# Substitutions in a minibinder against a Paenibacillus N-acetyltransferase domain-containing protein

The target was an N-acetyltransferase domain-containing protein from Paenibacillus.

Target sequence, possibly a single domain: MLIRTALISDSHEISRLSGELGYAAEASQMAERLRDLTEQRDNIVYVADSGNQLLGWIHAQVRVLVEAPRFVEITGLVVDSAHRGEGIGRQLIAQTEVWAAQSGFTKLRVRTNQKRSDAVQFYNRLGFVLVKSQHVLDKSIE

Starting binder sequence: SENIDKIIAKLIIASVKIAMEALGIDDLNDILIQETDNGDNSYTITLIDKNGKKLASAWFQVDPDADDDDEDDSYIIKLIQ

In silico complex, binder last:
């Protein structure tokens, strides 16, 4: 298994993996998103490649805020359900931490649904500390 | 123990930093890491360039019974040529 930067040709497999957690997108939509992300230096997508299929992916981005120093945020992490407990999530996060540290960042953040206690425990085991809970409020704009 | 993943995660990052320093590399865009579980509570961390070329490896071993309170345990990381 190899951790590597995502390619546009990974769009079908990333779409498949994302659909397992309810993030459905067609492969063509995923390819367009990957094109946009791969042109930006403030975003990174890594994949876990078994040689035959992808076993997971991670997306991280630099957050730029008025009120706080810059930091890196994990915006998505998916591991193939048939391959959980094999250290894939840890390896994807370790690669992301290397990317963040090489760019001079000292903070890595993830936000996860409070109802996903398994996810919170996973991140805690990797050194993430719960610091706050927040509401997410959407408003449709005509 | 439930602490072991935290220790492994710390040692992976430390291994990468030590290997990068030994290579004299301070611009490490596109450096990839490969973890190998050797099956004896030891791990090999291999640094790979964007073309798949092995640059360096590091090795460490963990105590599977490590306690959370022993964060400052003296773990040894060995560079492999």
């Amino acid at each position: 298994m190899l951790i590597r930067t995502a390619l546009i040709s990974d769009s079908h497999e990333i779409s498949r993996l994302s659909g397992e957690l309810g993030y459905a997108a067609e492969a063509s939509q995923m390819a367009e998103r990957l094109r946009d992300l791969t042109e930006q230096r403030d975003n990174i997508v890594y994949v876990a490649d078994s040689g035959n299929q992808l076993l997971g992916w991670i997306h991280a981005q630099v957050r730029v805020l008025v009120e706080a120093p810059r930091f890196v945020e994990i915006t998505g992490l998916v591991v193939d359900s048939a391959h959980r407990g094999e250290g894939i999530g840890r390896q994807l996060i370790a690669q992301t931490e290397v990317w963040a540290a090489q760019s001079g960042f000292t903070k890595l953040r993830v936000r996860t649904n409070q109802k996903r206690s398994d996810a919170v425990q996973f991140y805690n085991r990797l050194g993430f500390v719960l610091v706050k809970s927040q509401h997410v409020l959407d408003k449709s704009i005509e | 123990s439930e602490n072991i993943d935290k220790i492994i995660a710390k040692l992976i990052i430390a291994s990468v930093k030590i290997a990068m320093e030994a290579l004299g590399i301070d611009d490490l865009n596109d450096i990839l890491i490969q973890e190998t579980d050797n099956g004896d509570n030891s791990y090999t961390i291999t640094l790979i360039d964007k073309n798949g070329k092995k640059l360096a490896s590091a090795w460490f071993q963990v105590d599977p019974d490590a306690d959370d309170d022993d964060e400052d345990d003296s773990y040894i990381i060995k560079l492999i040529q």

Every structure and outcome described here came from computational prediction, and none from laboratory measurement.

## D5E and L32G

The first mutant carried two substitutions. Asp5, in the binder's first helix, had formed a salt bridge with target Arg125, and Leu32, in its first strand, had rested against target Arg4 and Tyr46. Following D5E and L32G, the binder was predicted to bind more tightly, and this mutant became the incumbent, the best design so far.

The pose shifted. Glu5 touched Arg125 without the salt bridge, and Gly32 only grazed target Leu2, Ile3 and Arg4. Binder Ile33 gained a backbone hydrogen bond with Ile3, while binder Ile13 and Ile48 reached target Val98 and Leu2, respectively. Hydrogen bonds from the binder's loop to target Gln95 and Gln102 were lost. Removing the leucine may have let the two strands pair, although neither substitution was tested alone.

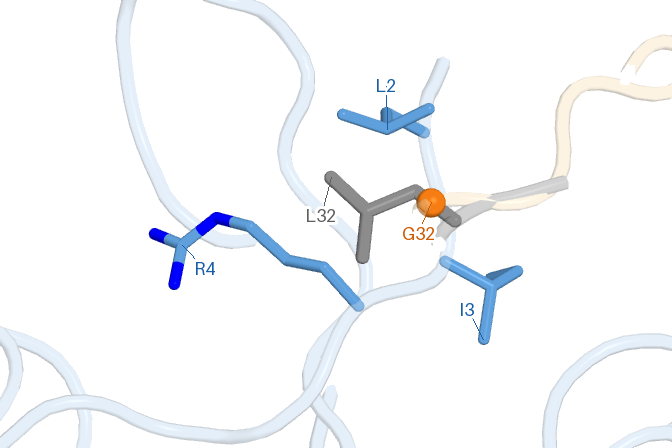
L32G beside target Leu2, Ile3 and Arg4, with the old binder laid onto the new pose, the old side chain in gray, the new in orange and target residues in blue. In every panel, a dashed line is a polar contact in that particular model; only those that persist from model to model count as bonds in the text.

## I13W

Ile13, in the binder's first helix, lay against Ala94, Glu97 and Val98 of a target helix. I13W made the mutant a far looser predicted binder than the incumbent. No reliable pose emerged, and the likeliest explanation was that tryptophan's large ring could not fit between the helices.

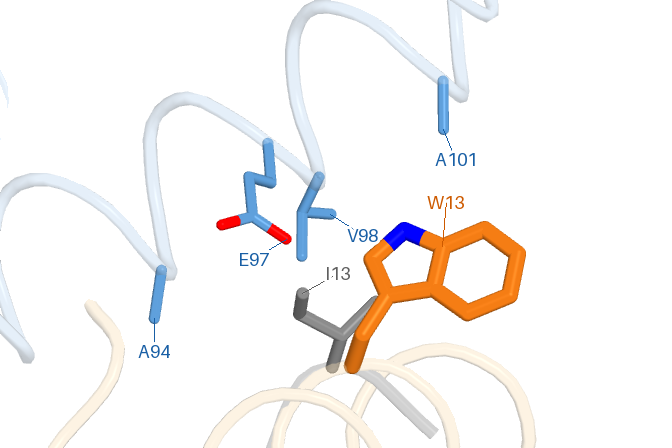
I13W with target Ala94, Glu97, Val98 and Ala101.

## E35K

Glu35, in the binder's first strand, formed a salt bridge with target Arg90 and touched Gln91. Carrying E35K, the binder was computed to bind far less readily. The complex could not be modelled with confidence, but reversing the charge plausibly turned attraction to Arg90 into repulsion.

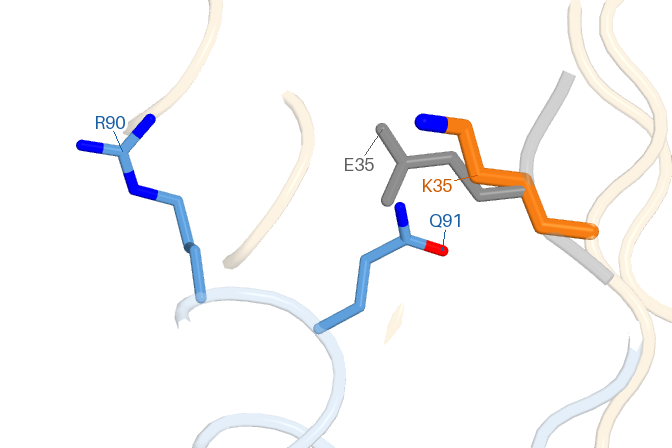
E35K with target Arg90 and Gln91.

## I33W

On the same strand, binder Ile33 paired its backbone with target Ile3 and leaned on Gln95. Following I33W, the binder was expected to bind much less tightly than the incumbent. Its placement was uncertain. Tryptophan probably needed more room than was available between the target's strand and helix.

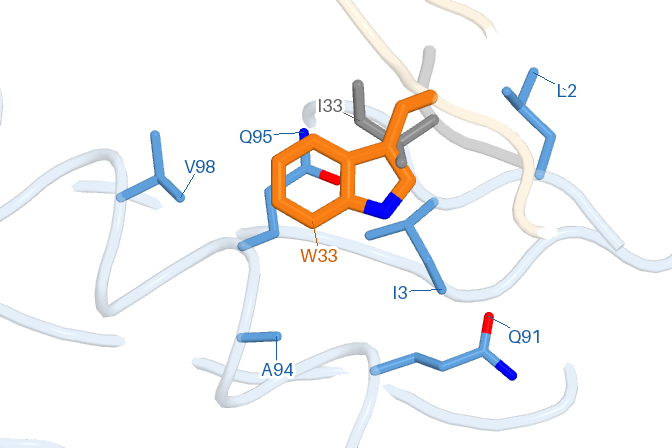
I33W with target Leu2, Ile3, Gln91, Ala94, Gln95 and Val98.

## I13R and G32L

This mutant replaced binder Ile13, which contacted target Ala94, Glu97 and Val98, and restored leucine at Gly32, which skimmed target Leu2, Ile3 and Arg4. Together, I13R and G32L gave a far looser predicted binder, with no dependable pose. A long, charged arginine may have suited the largely nonpolar patch poorly, or leucine may have obstructed the strand pairing; their effects could not be separated.

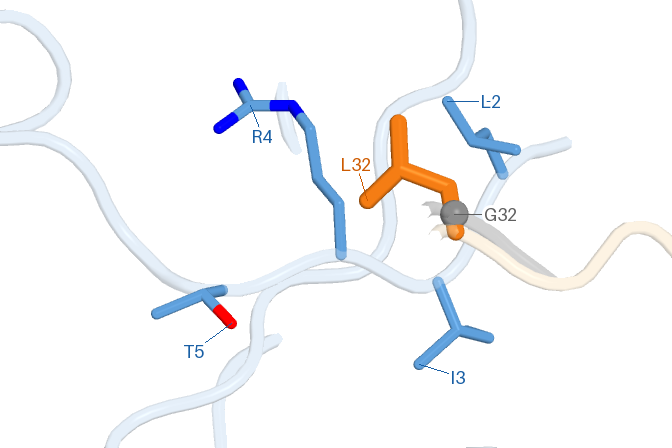
G32L with target Leu2, Ile3, Arg4 and Thr5, the mutant laid onto the earlier design's pose.

## E35R

Binder Glu35, the partner of target Arg90 and neighbor of Gln91, was next changed to arginine. With E35R, the binder was modelled as binding far less readily than the incumbent and could not be placed reliably. The agreement with E35K suggested that positive charge was unwelcome beside Arg90.

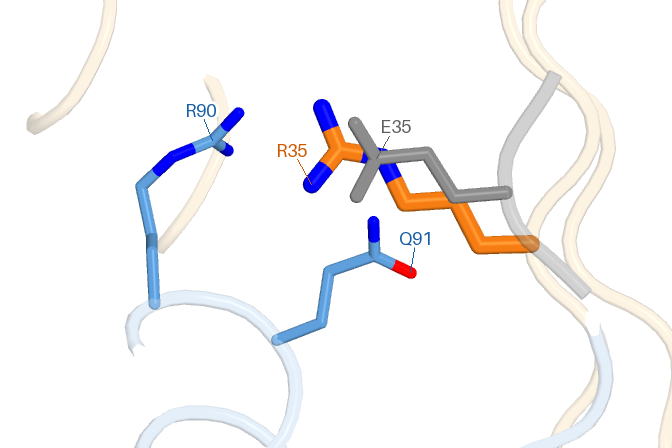
E35R with target Arg90 and Gln91.

## E35V

Valine, which is small and uncharged, was then substituted for the same binder glutamate facing target Arg90 and Gln91. Following E35V, the binder was predicted to bind about as tightly as the incumbent, which was retained.

Val35 kept the contact with Gln91, while binder Glu5 took over the salt bridge to Arg90. Binder Ala9 also met Arg90, and Ile12 met target Ala94. The acid at position 35 thus seemed dispensable when another could replace it, so lysine and arginine had probably done more than remove a salt bridge.

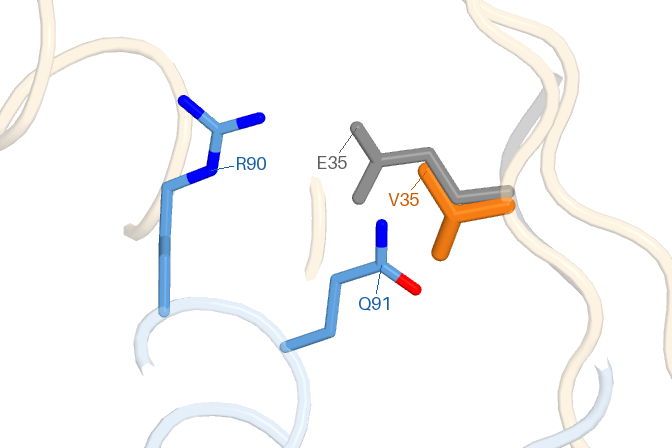
E35V with target Arg90 and Gln91.

## I31L

Ile31, in the binder loop before the first strand, had only marginal contact with target Ile3. I31L made the mutant a looser predicted binder than the incumbent, and its pose was unreliable. The contacts did not explain this, though the altered branching might have disturbed the binder's own loop.

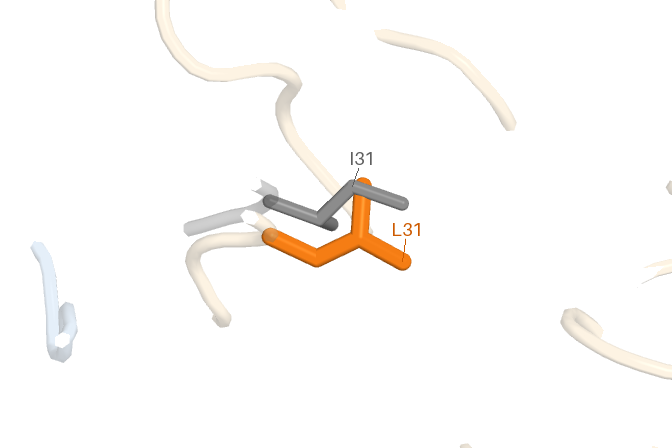
I31L, with no target residue near enough to be drawn.

## L28V

Leu28, in the same binder loop, only brushed target Gln95 and Val98. Bearing L28V, the binder was computed to bind more readily, and it became the incumbent.

Val28 nestled against target Val98, Trp99 and Gln102, and its backbone hydrogen-bonded to Gln102. Binder Asp27 also bonded to Gln102, which lost its contact with binder Met20. In the binder's first helix, Glu5 formed a salt bridge with target Arg90, and Ala9 touched the same arginine. The shorter side chain apparently let the loop settle closer to the target helix.

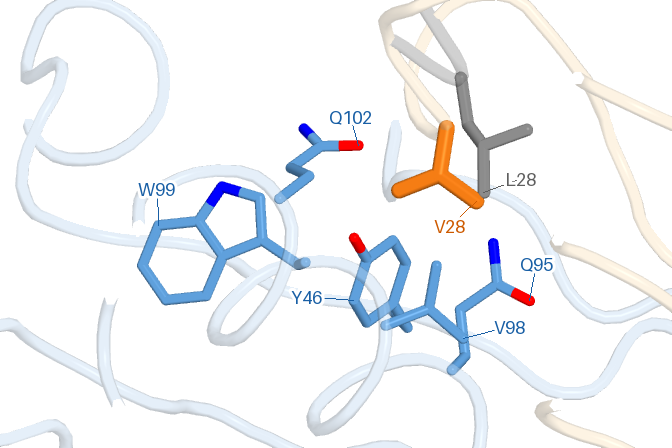
L28V with target Tyr46, Gln95, Val98, Trp99 and Gln102.

## E5Y

Binder Glu5 now held a salt bridge with target Arg90. Following E5Y, the binder was expected to bind less tightly than the incumbent. Tyr5 lay against target Arg125 instead, and binder Ile8 and Ala9 both lost Arg90. The acid had probably helped hold this end of the helix against Arg90, a role that neutral tyrosine could not fill.

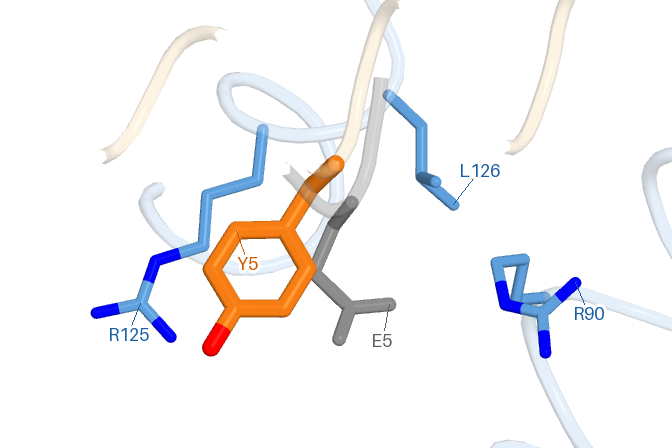
E5Y with target Arg90, Arg125 and Leu126.

## V16I

Val16, in the binder's first helix, rested on target Val98. V16I yielded a tighter predicted binder and was carried forward in the new incumbent. Ile16 kept the Val98 contact, while binder Ile12 reached target Arg90 and binder Asn29 reached target Tyr46. The extra carbon may have filled the nonpolar contact better and subtly adjusted how the binder sat.

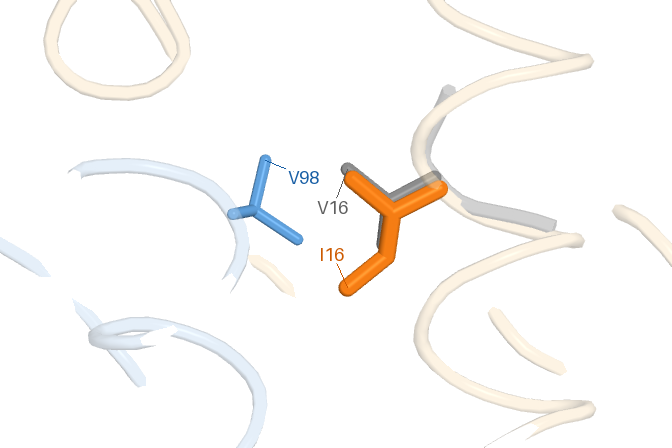
V16I with target Val98.

## E2Q

Glu2, near the binder's N-terminus, barely reached target Arg125. With E2Q, the binder was modelled as binding about as readily as before, and the incumbent stayed. Gln2 was equally peripheral, which suggested that the charge here contributed little.

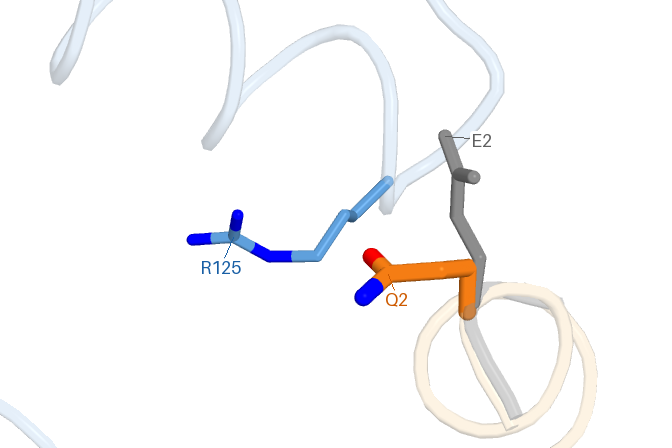
E2Q with target Arg125.

## E2I and I33K

This mutant altered both binder Glu2, at the fringe of target Arg125, and binder Ile33, which paired with target Ile3 and touched Gln95. Following E2I and I33K, the binder was predicted to bind less tightly than the incumbent.

Ile2 settled against Arg125. Lys33 kept the backbone pairing, lay along Ile3 and hydrogen-bonded to the backbone of target Gln91, while binder Gln34 met target Leu2. However, binder Glu5 switched its salt bridge from target Arg90 to Arg125, and binder Ile8 and Ala9 lost Arg90. That withdrawal may have outweighed the gains, but could not be assigned to either substitution.

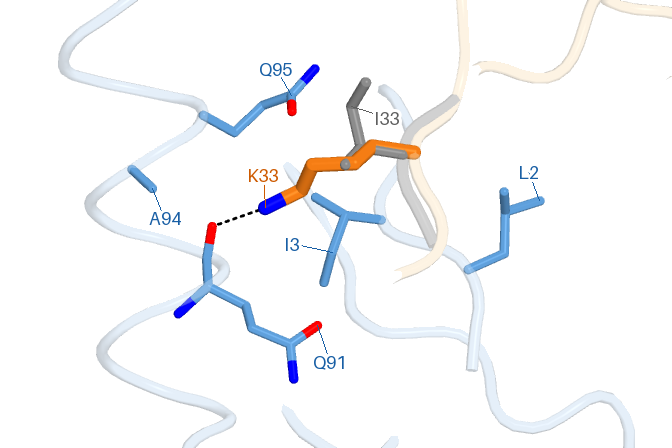
I33K with target Leu2, Ile3, Gln91, Ala94 and Gln95.

## N29I

Asn29, in the binder's loop, touched target Thr5 and Tyr46 and hydrogen-bonded to the tyrosine. N29I produced a looser predicted binder than the incumbent.

Ile29 contacted target Thr5, Ile44 and Trp99 and made a backbone hydrogen bond to Thr5, but lost Tyr46. Elsewhere the loop gained bonds to target Gln95 and Gln102. In the binder's helix, Lys6 shifted its contact from target Gly127 to Arg125, and Glu5 and Ile8 both lost Arg90. A new fit for the loop seemingly came at the helix's expense.

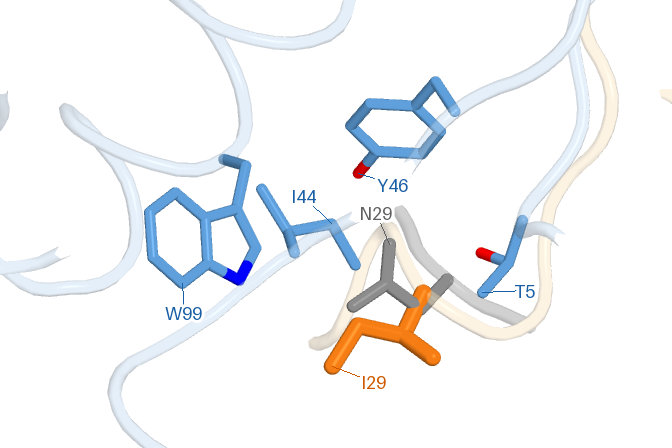
N29I with target Thr5, Ile44, Tyr46 and Trp99.

## K6W

Lys6, in the binder's first helix, shared a backbone hydrogen bond with target Arg125 and touched Gly127. Carrying K6W, the binder was computed to bind about as readily as the incumbent, which was kept.

Trp6 preserved both interactions and added target Leu126, while binder Ile12 lost target Arg90 and binder Ile48 lost target Leu2. Gains and losses may have balanced, and the backbone bond apparently did not require lysine.

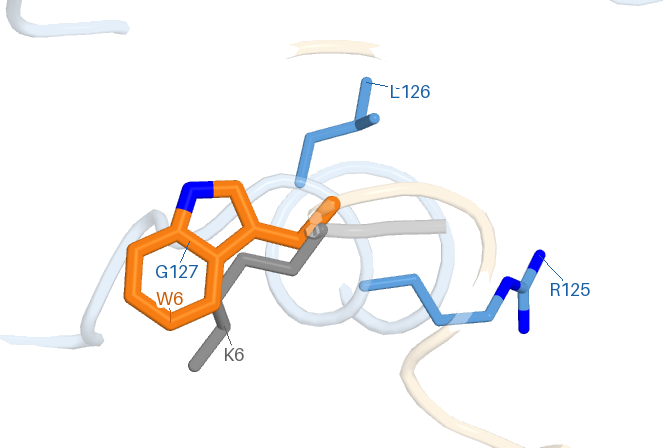
K6W with target Arg125, Leu126 and Gly127.

## I33T

Binder Ile33, still paired with target Ile3 and resting against Gln95, was changed to threonine. Following I33T, the binder was predicted to bind more tightly, and this mutant became the incumbent.

Thr33 retained the backbone pairing and hydrogen-bonded to Gln95. Threonine keeps the β-branched shape that suits a strand while adding a hydroxyl. Given the earlier tryptophan and lysine mutants, the site appeared to prefer a compact residue that could engage the glutamine's amide.

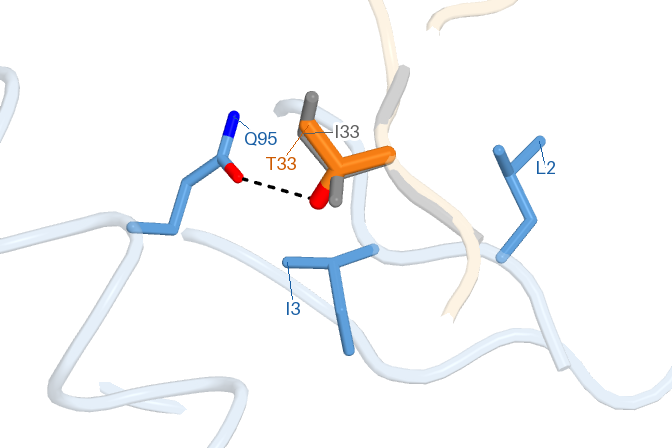
I33T with target Leu2, Ile3 and Gln95.

## K17M

Lys17, in the binder's first helix, made only glancing contact with target Ala101. K17M left the mutant neither appreciably tighter nor looser than the incumbent in the prediction, and it was not retained. Met17 reached target Val98, but probably added little at a residue already covered by binder Ile13, Ile16 and Val28.

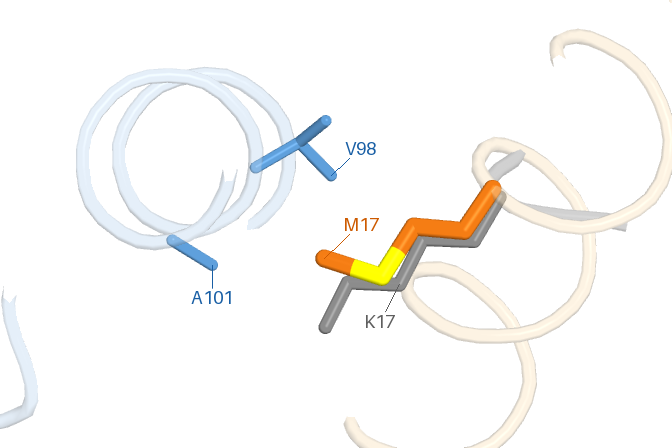
K17M with target Val98 and Ala101.

## The design carrying D5E, V16I, L28V, L32G and I33T

The best design overall combined these five substitutions. It was predicted to bind far more tightly than the starting binder, and its interface was modelled with confidence.

Final binder sequence: SENIEKIIAKLIIASIKIAMEALGIDDVNDIGTQETDNGDNSYTITLIDKNGKKLASAWFQVDPDADDDDEDDSYIIKLIQ

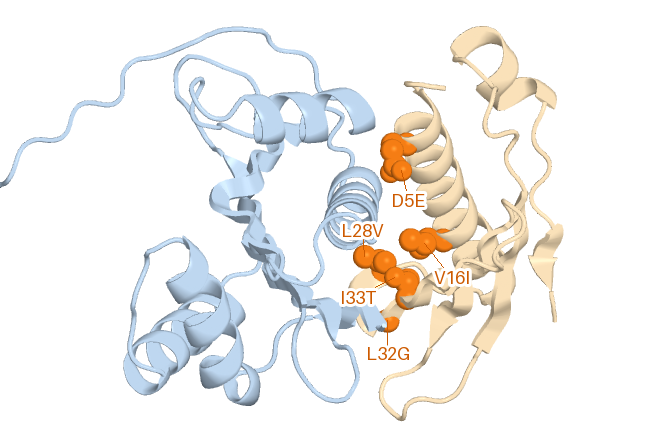
The whole final complex, with the target in pale blue, the binder in pale orange and side chains that differ from the start as orange spheres.

The predictions favored a binder that covered the target helix from Arg90 to Gln102 and paired a strand with target Ile3. The nonpolar patch around target Ala94 and Val98 suited medium-sized aliphatic residues, namely binder Ile13 and Ile16, with the smaller Val28 bringing the loop against Val98, Trp99 and Gln102. Target Arg90 favored an acidic partner, supplied by binder Glu5 and Glu35, although a neutral residue was tolerated at 35. Target Gln95 suited a small hydrogen-bonding side chain at binder position 33, and target Tyr46 suited the polar Asn29. Glycine at binder position 32 accompanied the strand pairing but was never tested alone. Binder positions 2, 6 and 17 tolerated the single substitutions tried.

The predictions disfavored positive charge at binder position 35, tryptophan at 13 or 33, tyrosine at 5, isoleucine at 29 and leucine at 31. New contacts elsewhere did not appear to compensate when the binder's first helix lost its salt bridge to target Arg90.